# Designing a nanobody against a coil containing protein

The target is a coil containing protein from unclassified Caudoviricetes.

Target sequence: MAETYKPTSAMASAARRAKKMRDSQPPSNQGMTATGLARMNQLINREPLSLSVVKRMYSFFSRHEVDKKSSSWKKGNSKGEQGWLGWGGDAGYSWSRAIVNRENRAKN

Starting nanobody, numbered sequentially rather than by an antibody scheme: QVQLQESGGGLVQAGGSLRLSCAASGSISSFDRTGWYRQAPGKEREFVAAIVFFGMTDYADSVKGRFTISRDNAKNTVYLQMNSLKPEDTAVYYCAVLLFPGRPHWYWGQGTQVTVSS

This is the structural model for those sequences.
Amino acid sequence: MAETYKPTSAMASAARRAKKMRDSQPPSNQGMTATGLARMNQLINREPLSLSVVKRMYSFFSRHEVDKKSSSWKKGNSKGEQGWLGWGGDAGYSWSRAIVNRENRAKN
Amino acid sequence: QVQLQESGGGLVQAGGSLRLSCAASGSISSFDRTGWYRQAPGKEREFVAAIVFFGMTDYADSVKGRFTISRDNAKNTVYLQMNSLKPEDTAVYYCAVLLFPGRPHWYWGQGTQVTVSS
Repeated sequence: MAETYKPTSAMASAARRAKKMRDSQPPSNQGMTATGLARMNQLINREPLSLSVVKRMYSFFSRHEVDKKSSSWKKGNSKGEQGWLGWGGDAGYSWSRAIVNRENRAKN
Repeated sequence: QVQLQESGGGLVQAGGSLRLSCAASGSISSFDRTGWYRQAPGKEREFVAAIVFFGMTDYADSVKGRFTISRDNAKNTVYLQMNSLKPEDTAVYYCAVLLFPGRPHWYWGQGTQVTVSS
């Protein structure tokens, strides 16, 4: 009986923005790998996610957080921004961190 | 205030190995993320490898299978073992940590030069 975590409406909203942004771009500027697109669709549908997935989400956000200050990100529609929003955006970052912190404390 | 000191850089032939070390002034196990970035001349800084606080590791595609990140919590040190080095790995390597005391904050080391000759 594995615990699952339902994405928030804010995360789903961010994922829908990512889809709209990506769809508006030429193929050469469409971000996200197959995994990223699958995650985006899971968030749009607010599918419950496993802890393993939530951990991967936190790893993604923490890896790319530094890139939010880049000039390419600030110009808008960047592949980086598409990925960030596709994984749930700032709401997803806070949500995934809270879950992994809680679960890490319970394990220790 | 976190202070980070890198060591272990140098000149090495292609195919060779180096191990980078990063000594931290705080408890490394308490950082949200500890890792390595690199910057080659004329290029933007890029992600190399990291360990998050719950132990998961992450690698850039360009280094997967060749580089291994590890940490020694007792010594407050994180390591980057770099094998099968290529000239394209030439860069200044920076240790970086992320703390999240309400909002994300990054601390960076001064960098260590790695030069891979062909």

All structures and outcomes here are computed predictions, not measurements, and may not reflect real binding.

## CDR1, CDR2 and CDR3 around target Arg97

The first trial makes D32Y/F53V/F100N in the nanobody. In terms of predicted binding, this is a large step backward. Originally, binder Asp32 forms a salt bridge with target Arg97 and a hydrogen bond with target Tyr58. Binder Phe53 lies against target Tyr58, Val100, Asn101 and Asn104, and binder Phe100 against target Tyr93 and Arg97. The variant cannot be placed reliably. Losing a charge pair and two rings is a plausible cause, though their shares are unknown. The starting sequence remains the working design.

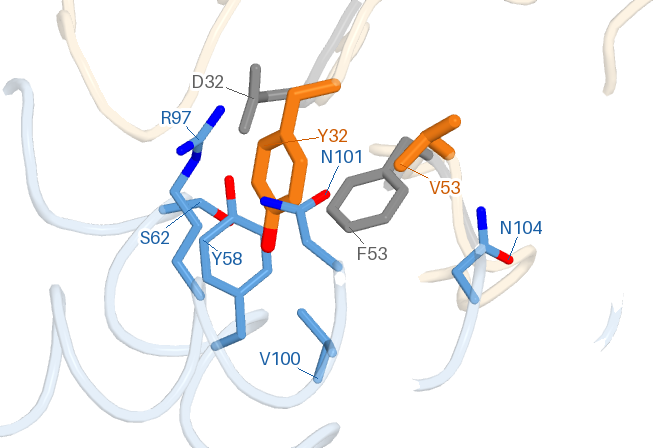
F53V and D32Y laid onto the earlier pose near target Tyr58, Arg97 and Val100, with old side chains gray, new ones orange and target residues blue. These views use one predicted model apiece and draw its polar contacts as dashes; only those that persist from model to model count as bonds in the text.

The next trial is F100Y alone, and the variant is predicted to bind about as tightly as the working design. Binder Tyr100 still rests on target Tyr93 and Arg97, although the backbone hydrogen bond to Arg97 is gone. The ring seems to be what counts, with the hydroxyl adding no net benefit. The binder keeps Phe100.

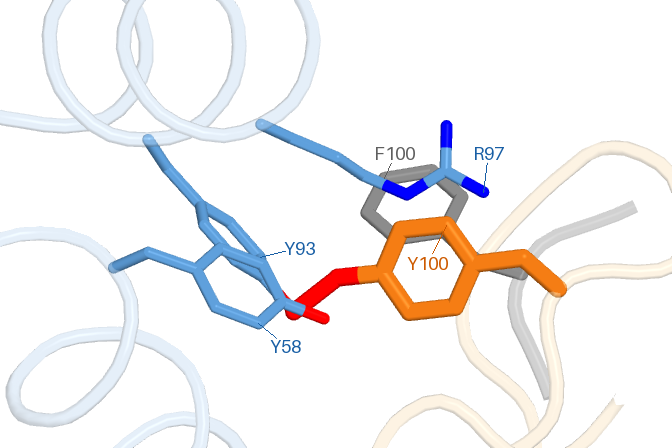
F100Y beside target Tyr58, Tyr93 and Arg97.

## The surface facing target Ser62 and Arg63

If R33W/P104F is made, binding is predicted to be poorer. Binder Arg33 had hydrogen-bonded to target Ser62 and the Ser59 backbone while lying against Ser62 and Arg63, and binder Pro104 had touched target Glu65. The variant has no dependable pose to show whether either aromatic ring fits, and both mutations are dropped.

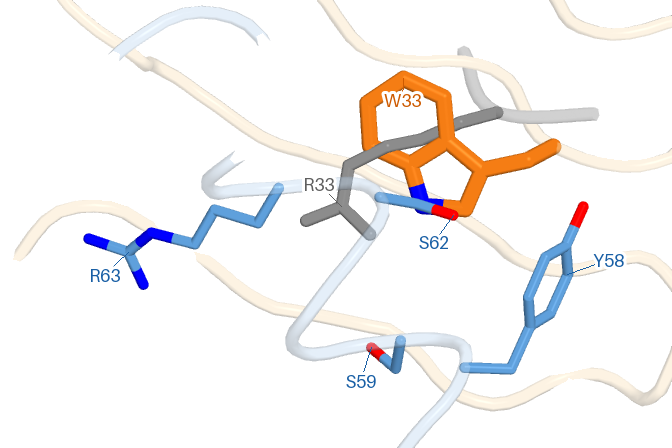
R33W with target Tyr58, Ser59, Ser62 and Arg63.

For R33F, the predicted consequence for complex formation is a gain. Binder Phe33 gives up the arginine's hydrogen bonds but stays against target Ser62 and Arg63, and binder Val52 picks up a contact with target Ser59. A neutral ring is probably a better neighbor for target Arg63 than a second positive charge, enough to outweigh the lost bonds. R33F enters the working design.

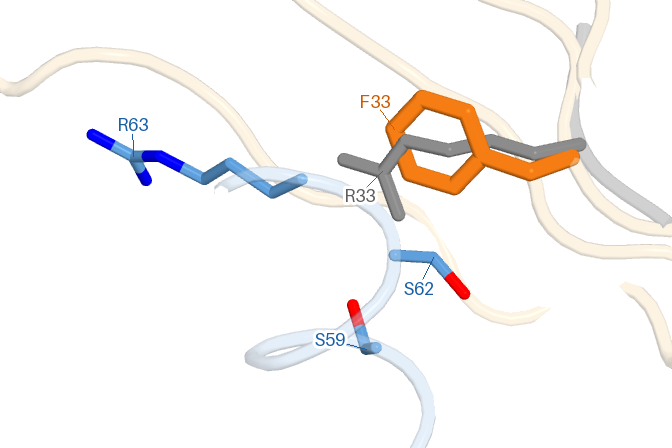
R33F facing target Ser59, Ser62 and Arg63.

F33W renders the binder less potent in the prediction. Tryptophan meets the same target residues as phenylalanine, Ser62 and Arg63, so the contacts do not explain the loss. Its larger ring may simply fit less comfortably. Binder Phe33 stays.

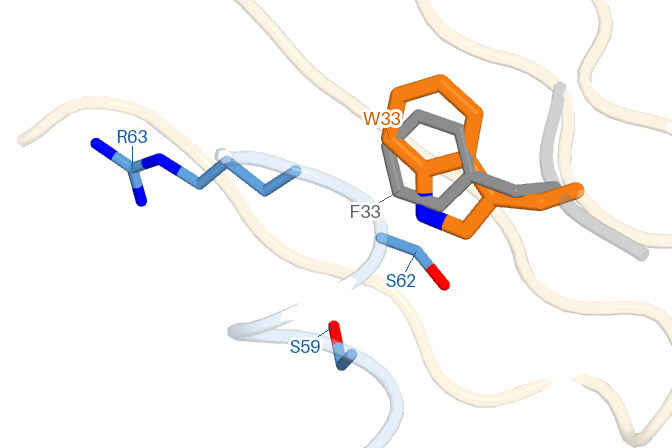
F33W next to target Ser59, Ser62 and Arg63.

The L98I/R103G pair enhances predicted affinity. Binder Ile98 touches target Ser62 just as leucine did, and binder position 103 has no stable target contact before or after. The contacts again offer no explanation. A branch nearer the backbone or a flexible glycine might help CDR3 settle, or less positive charge might suit this basic site, but neither mutation is tested alone. Both are carried forward.

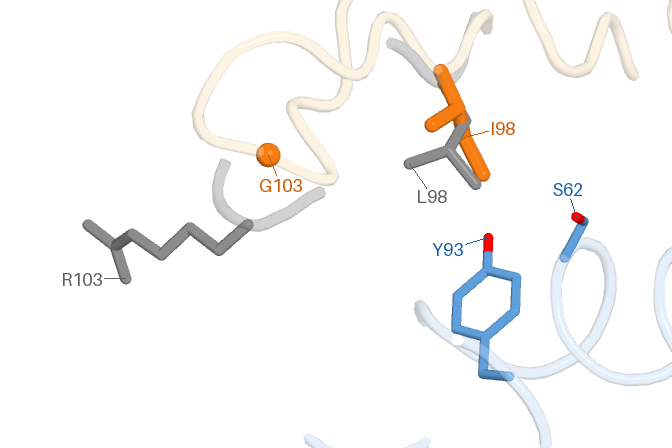
L98I and R103G with target Ser62 and Tyr93.

In terms of expected binding, F33Y/D58S/I98T falls far behind the working design. Binder Asp58 had formed a salt bridge with target Arg63, while binder Phe33 and Ile98 both met target Ser62. No trustworthy pose emerges for the variant. Serine cannot replace the charge, and threonine is smaller and more polar than isoleucine, so either could contribute. The tyrosine cannot be judged separately, and the set is discarded.

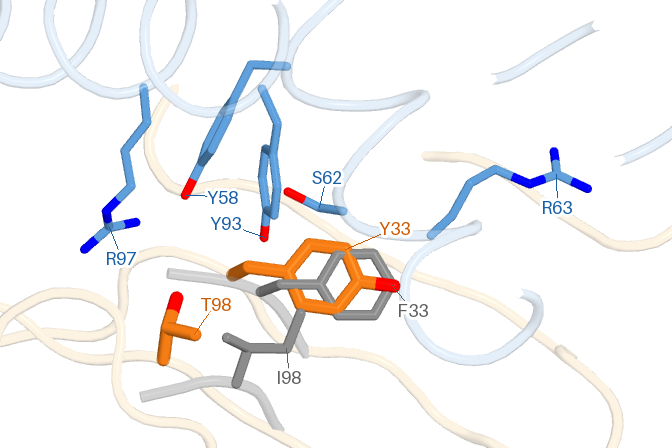
F33Y and I98T near target Tyr58, Ser62 and Arg63.

## Along the target from Lys55 to Val66

The M56D/D58E/W106E variant is predicted to bind far less tightly than the working design. Beforehand, binder Met56 touches target Lys55, binder Asp58 pairs with target Arg63, and binder Trp106 hydrogen-bonds to target Glu65 while covering Val66. Acids may look attractive against a basic site, but glutamate at binder position 106 removes a large ring and could repel target Glu65. The new pose is too uncertain to confirm this, and nothing is kept.

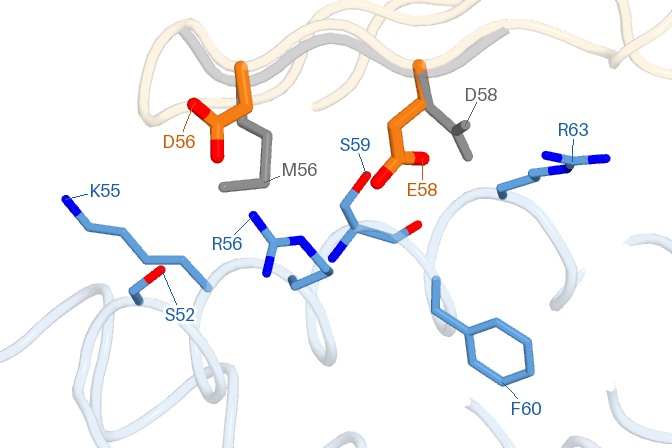
M56D and D58E laid onto the earlier pose near target Lys55, Arg56, Ser59 and Arg63.

If F33M/W106H is made, binding is expected to be much poorer. Binder Met33 reaches target Ser62 but loses the ring's contact with Arg63, and the nanobody shifts on the target. Binder His106 retains both the hydrogen bond to target Glu65 and the contact with Val66. Reduced aromatic surface at either position could be responsible. The working design is unchanged.

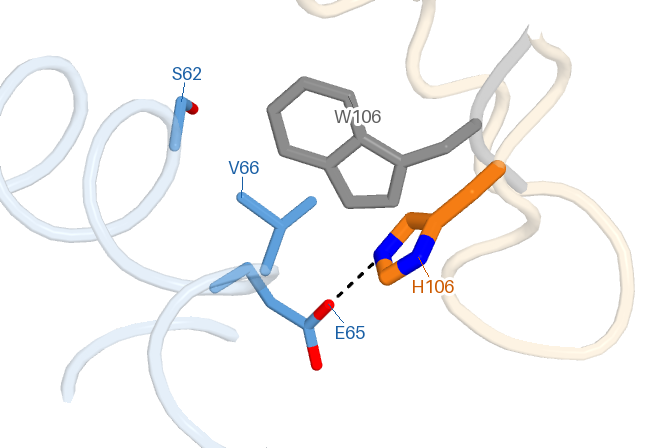
W106H beside target Ser62, Glu65 and Val66.

## The patch around target Tyr58 and Val100

With D32Q/F53W, the computed effect on complex formation is a large loss. Binder Gln32 keeps the hydrogen bond to target Tyr58 but, being neutral, loses the salt bridge to Arg97. Binder Trp53 keeps the phenylalanine's contacts and adds a hydrogen bond to target Asn104, while binder Phe100 comes away from target Tyr93. The missing charge is a reasonable suspect, although the bulkier ring may also disturb the fit. Neither mutation is retained.

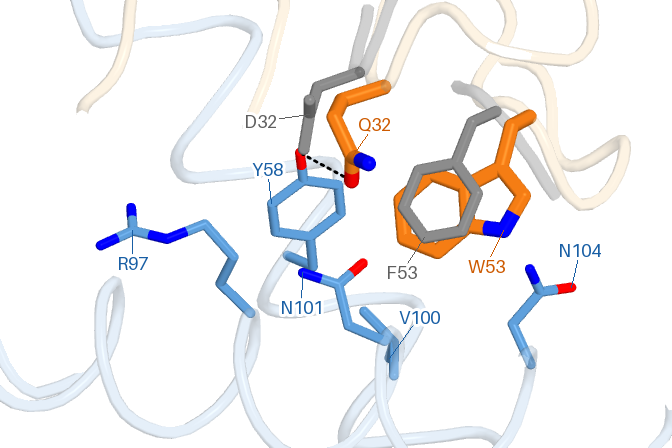
F53W and D32Q among target Tyr58, Arg97, Val100 and Asn104.

F33W/F54Y/I98A is predicted to leave the binder much less potent. Binder Phe54 had nestled against target Lys55, Tyr58 and Val100, and the variant finds no convincing placement. F33W was already unfavorable alone, and alanine removes most of the binder side chain that met target Ser62 from position 98. The result therefore says little about F54Y itself. All three are set aside.

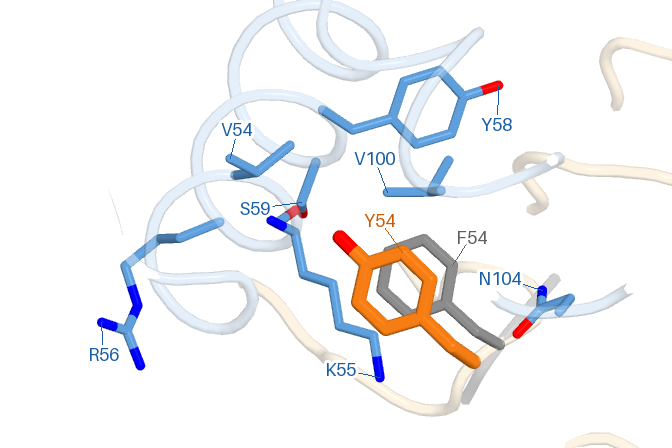
F54Y laid onto the earlier pose near target Lys55, Tyr58 and Val100.

The F33Y/V52L/F53Y combination raises modelled affinity. Binder Tyr33 stays against target Ser62 and Arg63, and binder Leu52 meets target Tyr58 and Ser59, as valine does in the working design. Binder Tyr53 leaves target Tyr58, holds on to Val100 and Asn104, and now hydrogen-bonds to Asn101. A hydroxyl plausibly suits that amide-lined edge, and the longer leucine may fill space better, but the credit belongs to the group. All three join the working design.

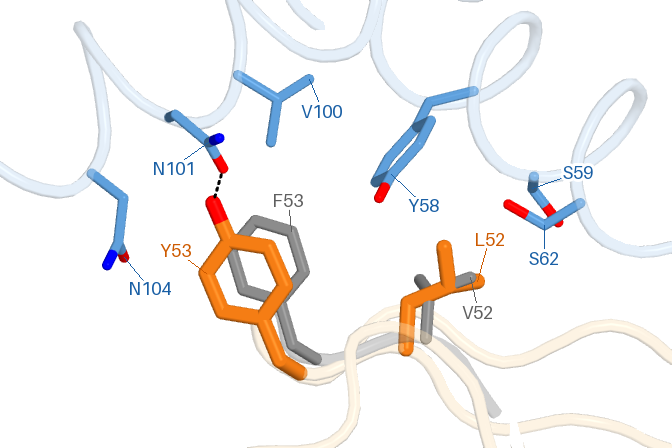
F53Y and V52L with target Tyr58, Ser59, Val100, Asn101 and Asn104.

For predicted binding, D32Y/F54W/D58W is a major step backward. It removes both binder aspartates that pair with target Arg97 and Arg63, and enlarges the ring lying against target Lys55, Tyr58 and Val100. Where the variant would sit is unclear. Lost charge pairing and crowding are both credible causes, and the mutations are dropped.

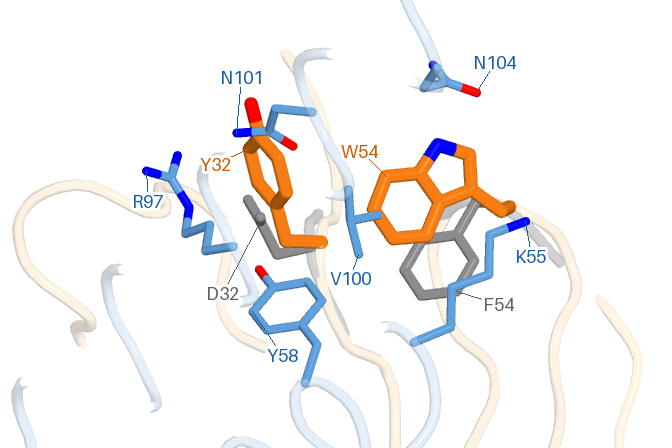
F54W and D32Y laid onto the earlier pose near target Lys55, Tyr58, Arg97 and Val100.

## The edges at target Glu65 and Asn101

The complex with the Y33F/W106Y variant is predicted to be less tight than that with the working design. Binder Phe33 keeps the contacts with target Ser62 and Arg63, and binder Tyr106 still hydrogen-bonds to target Glu65 and lies against Glu65 and Val66. Elsewhere, binder Asp58 gains a hydrogen bond to target Ser59 and binder Ile98 reaches target Val66, but binder Phe100 and Pro104 lose target Tyr93 and Glu65, respectively. That exchange may be unfavorable, though it cannot be assigned to one mutation. The binder keeps Tyr33 and Trp106.

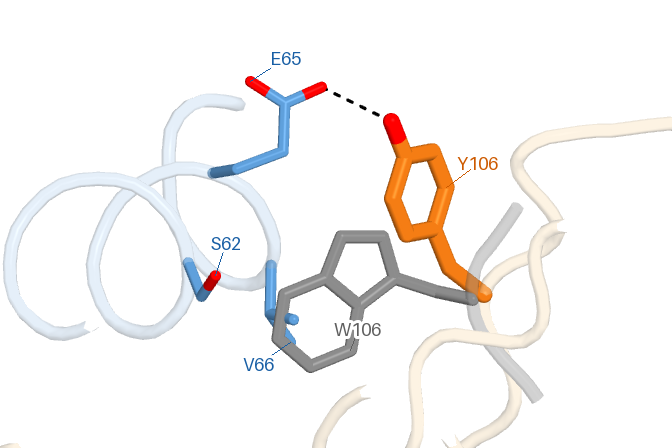
W106Y next to target Ser62, Glu65 and Val66.

If Y53R is made, predicted binding is far poorer. Binder Tyr53 had rested on target Val100 and Asn104 and hydrogen-bonded to Asn101. Arginine loses those contacts and brings its positive charge close to target Arg97. As a single mutation, this ties the loss to binder position 53, probably through both repulsion and lost packing. Tyrosine stays.

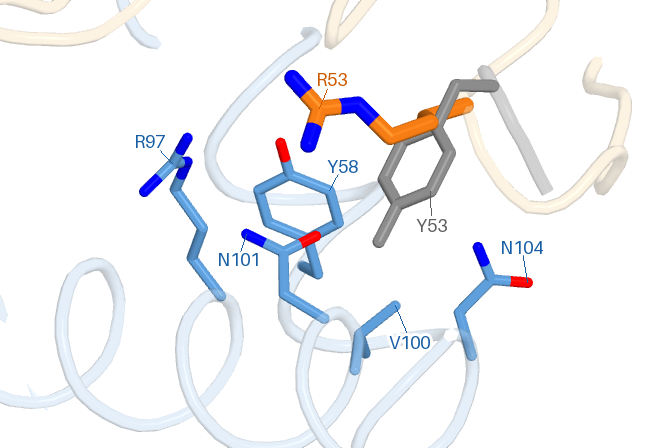
Y53R near target Arg97, Val100, Asn101 and Asn104.

## CDR2 and the neighboring loops

For M56A/I98D, the expected consequence is a large loss of binding. Binder Met56 had lain along target Lys55 and Arg56, and binder Ile98 against target Ser62. The variant's pose is unresolved, but alanine offers little surface to those long side chains, and aspartate may be costly to bury where isoleucine sat. Neither is carried forward.

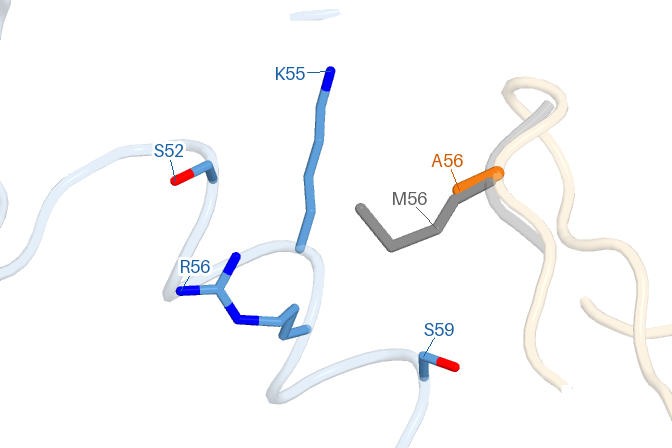
M56A laid onto the earlier pose near target Ser52, Lys55, Arg56 and Ser59.

Y33N/M56Y makes the binder far less potent, as modelled. Binder Asn33 only grazes target Ser62, where the ring had covered both Ser62 and Arg63. Binder Tyr56 keeps target Arg56 but trades Lys55 for Ser59. The lost ring echoes the earlier trial containing F33M, although both include a second mutation. The working design stands.

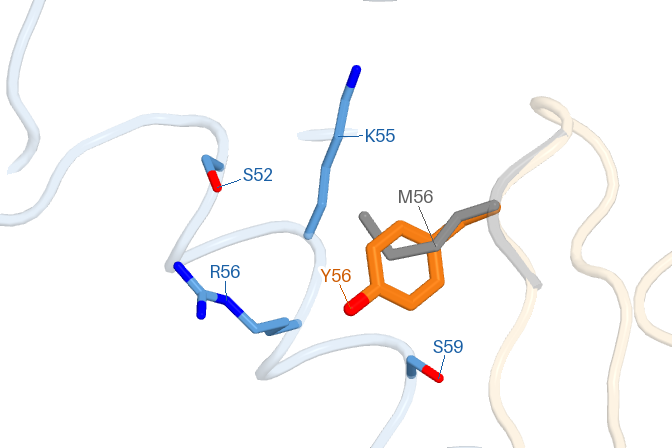
M56Y beside target Lys55, Arg56 and Ser59.

The L52E/Y59E/F100L mutations sharply reduce predicted affinity. Binder Leu52 had sat against target Tyr58 and Ser59, binder Tyr59 had only brushed target Arg63, and binder Phe100 had covered target Tyr93 and Arg97. No reliable arrangement is found for the variant. A charge in the leucine's packing site and the missing phenylalanine ring are plausible causes, and the set is rejected.

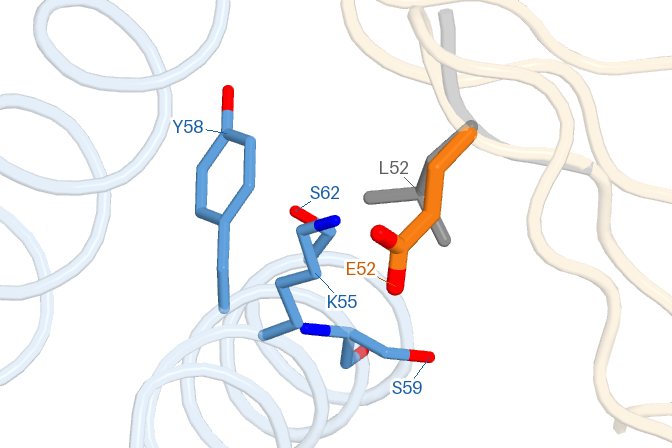
L52E laid onto the earlier pose near target Lys55, Tyr58, Ser59 and Ser62.

In terms of computed binding, D32P/Y53M is a long step back from the working design. Proline cannot reproduce the bonds from binder Asp32 to target Tyr58 and Arg97, and it may distort CDR1. Methionine lacks the ring and hydroxyl that binder Tyr53 presents to target Val100, Asn101 and Asn104. Without a credible pose, these remain inferences. Neither mutation is adopted.

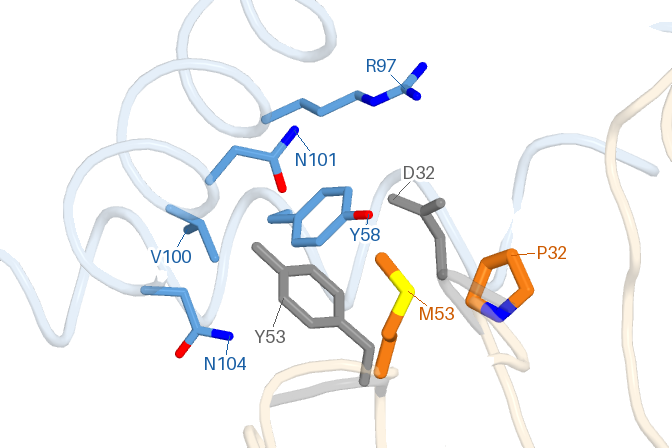
Y53M and D32P with target Tyr58, Arg97, Val100 and Asn101.

## What this target wants from a binder

The best design is the one reached with F33Y/V52L/F53Y. Relative to the start it carries R33Y/V52L/F53Y/L98I/R103G, and it is predicted to bind far better, with a confidently modelled interface.

Final sequence: QVQLQESGGGLVQAGGSLRLSCAASGSISSFDYTGWYRQAPGKEREFVAAILYFGMTDYADSVKGRFTISRDNAKNTVYLQMNSLKPEDTAVYYCAVILFPGGPHWYWGQGTQVTVSS

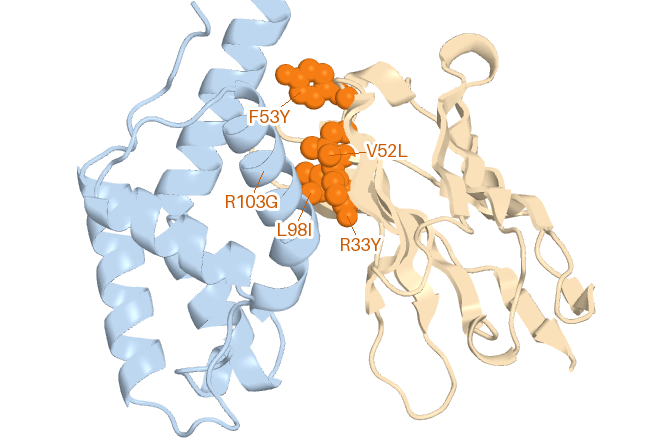
The whole final complex, with the target pale blue, the binder pale orange and side chains that differ from the start shown as orange spheres.

The predictions favor a binder that meets this helical, largely basic surface with well-placed acids and aromatic rings. Binder Asp32 and Asp58 pair with target Arg97 and Arg63. Every variant that changes either fares much worse, though always alongside other mutations.

At binder position 33, facing target Ser62 and Arg63, the predictions favor a six-membered aromatic ring. Phenylalanine beats both arginine and tryptophan, and tyrosine appears in the best design. Binder position 53 also suits such a ring, with tyrosine able to hydrogen-bond to target Asn101, while binder position 100 accepts phenylalanine or tyrosine about equally.

Around these, the favored binder keeps hydrophobic packing from Leu52, Phe54, Met56 and Ile98, with Pro104 and Trp106 at the target's Glu65 edge. Its framework residues Tyr37 and Phe47 also meet target Arg63 but are never varied.

The clearest things to avoid are arginine at binder positions 33 and 53, next to the target's own arginines, and tryptophan at 33. Combinations that shrink the packing residues or replace them with acids are also disfavored, so negative charge appears useful where it has a specific partner and does not displace a packing contact.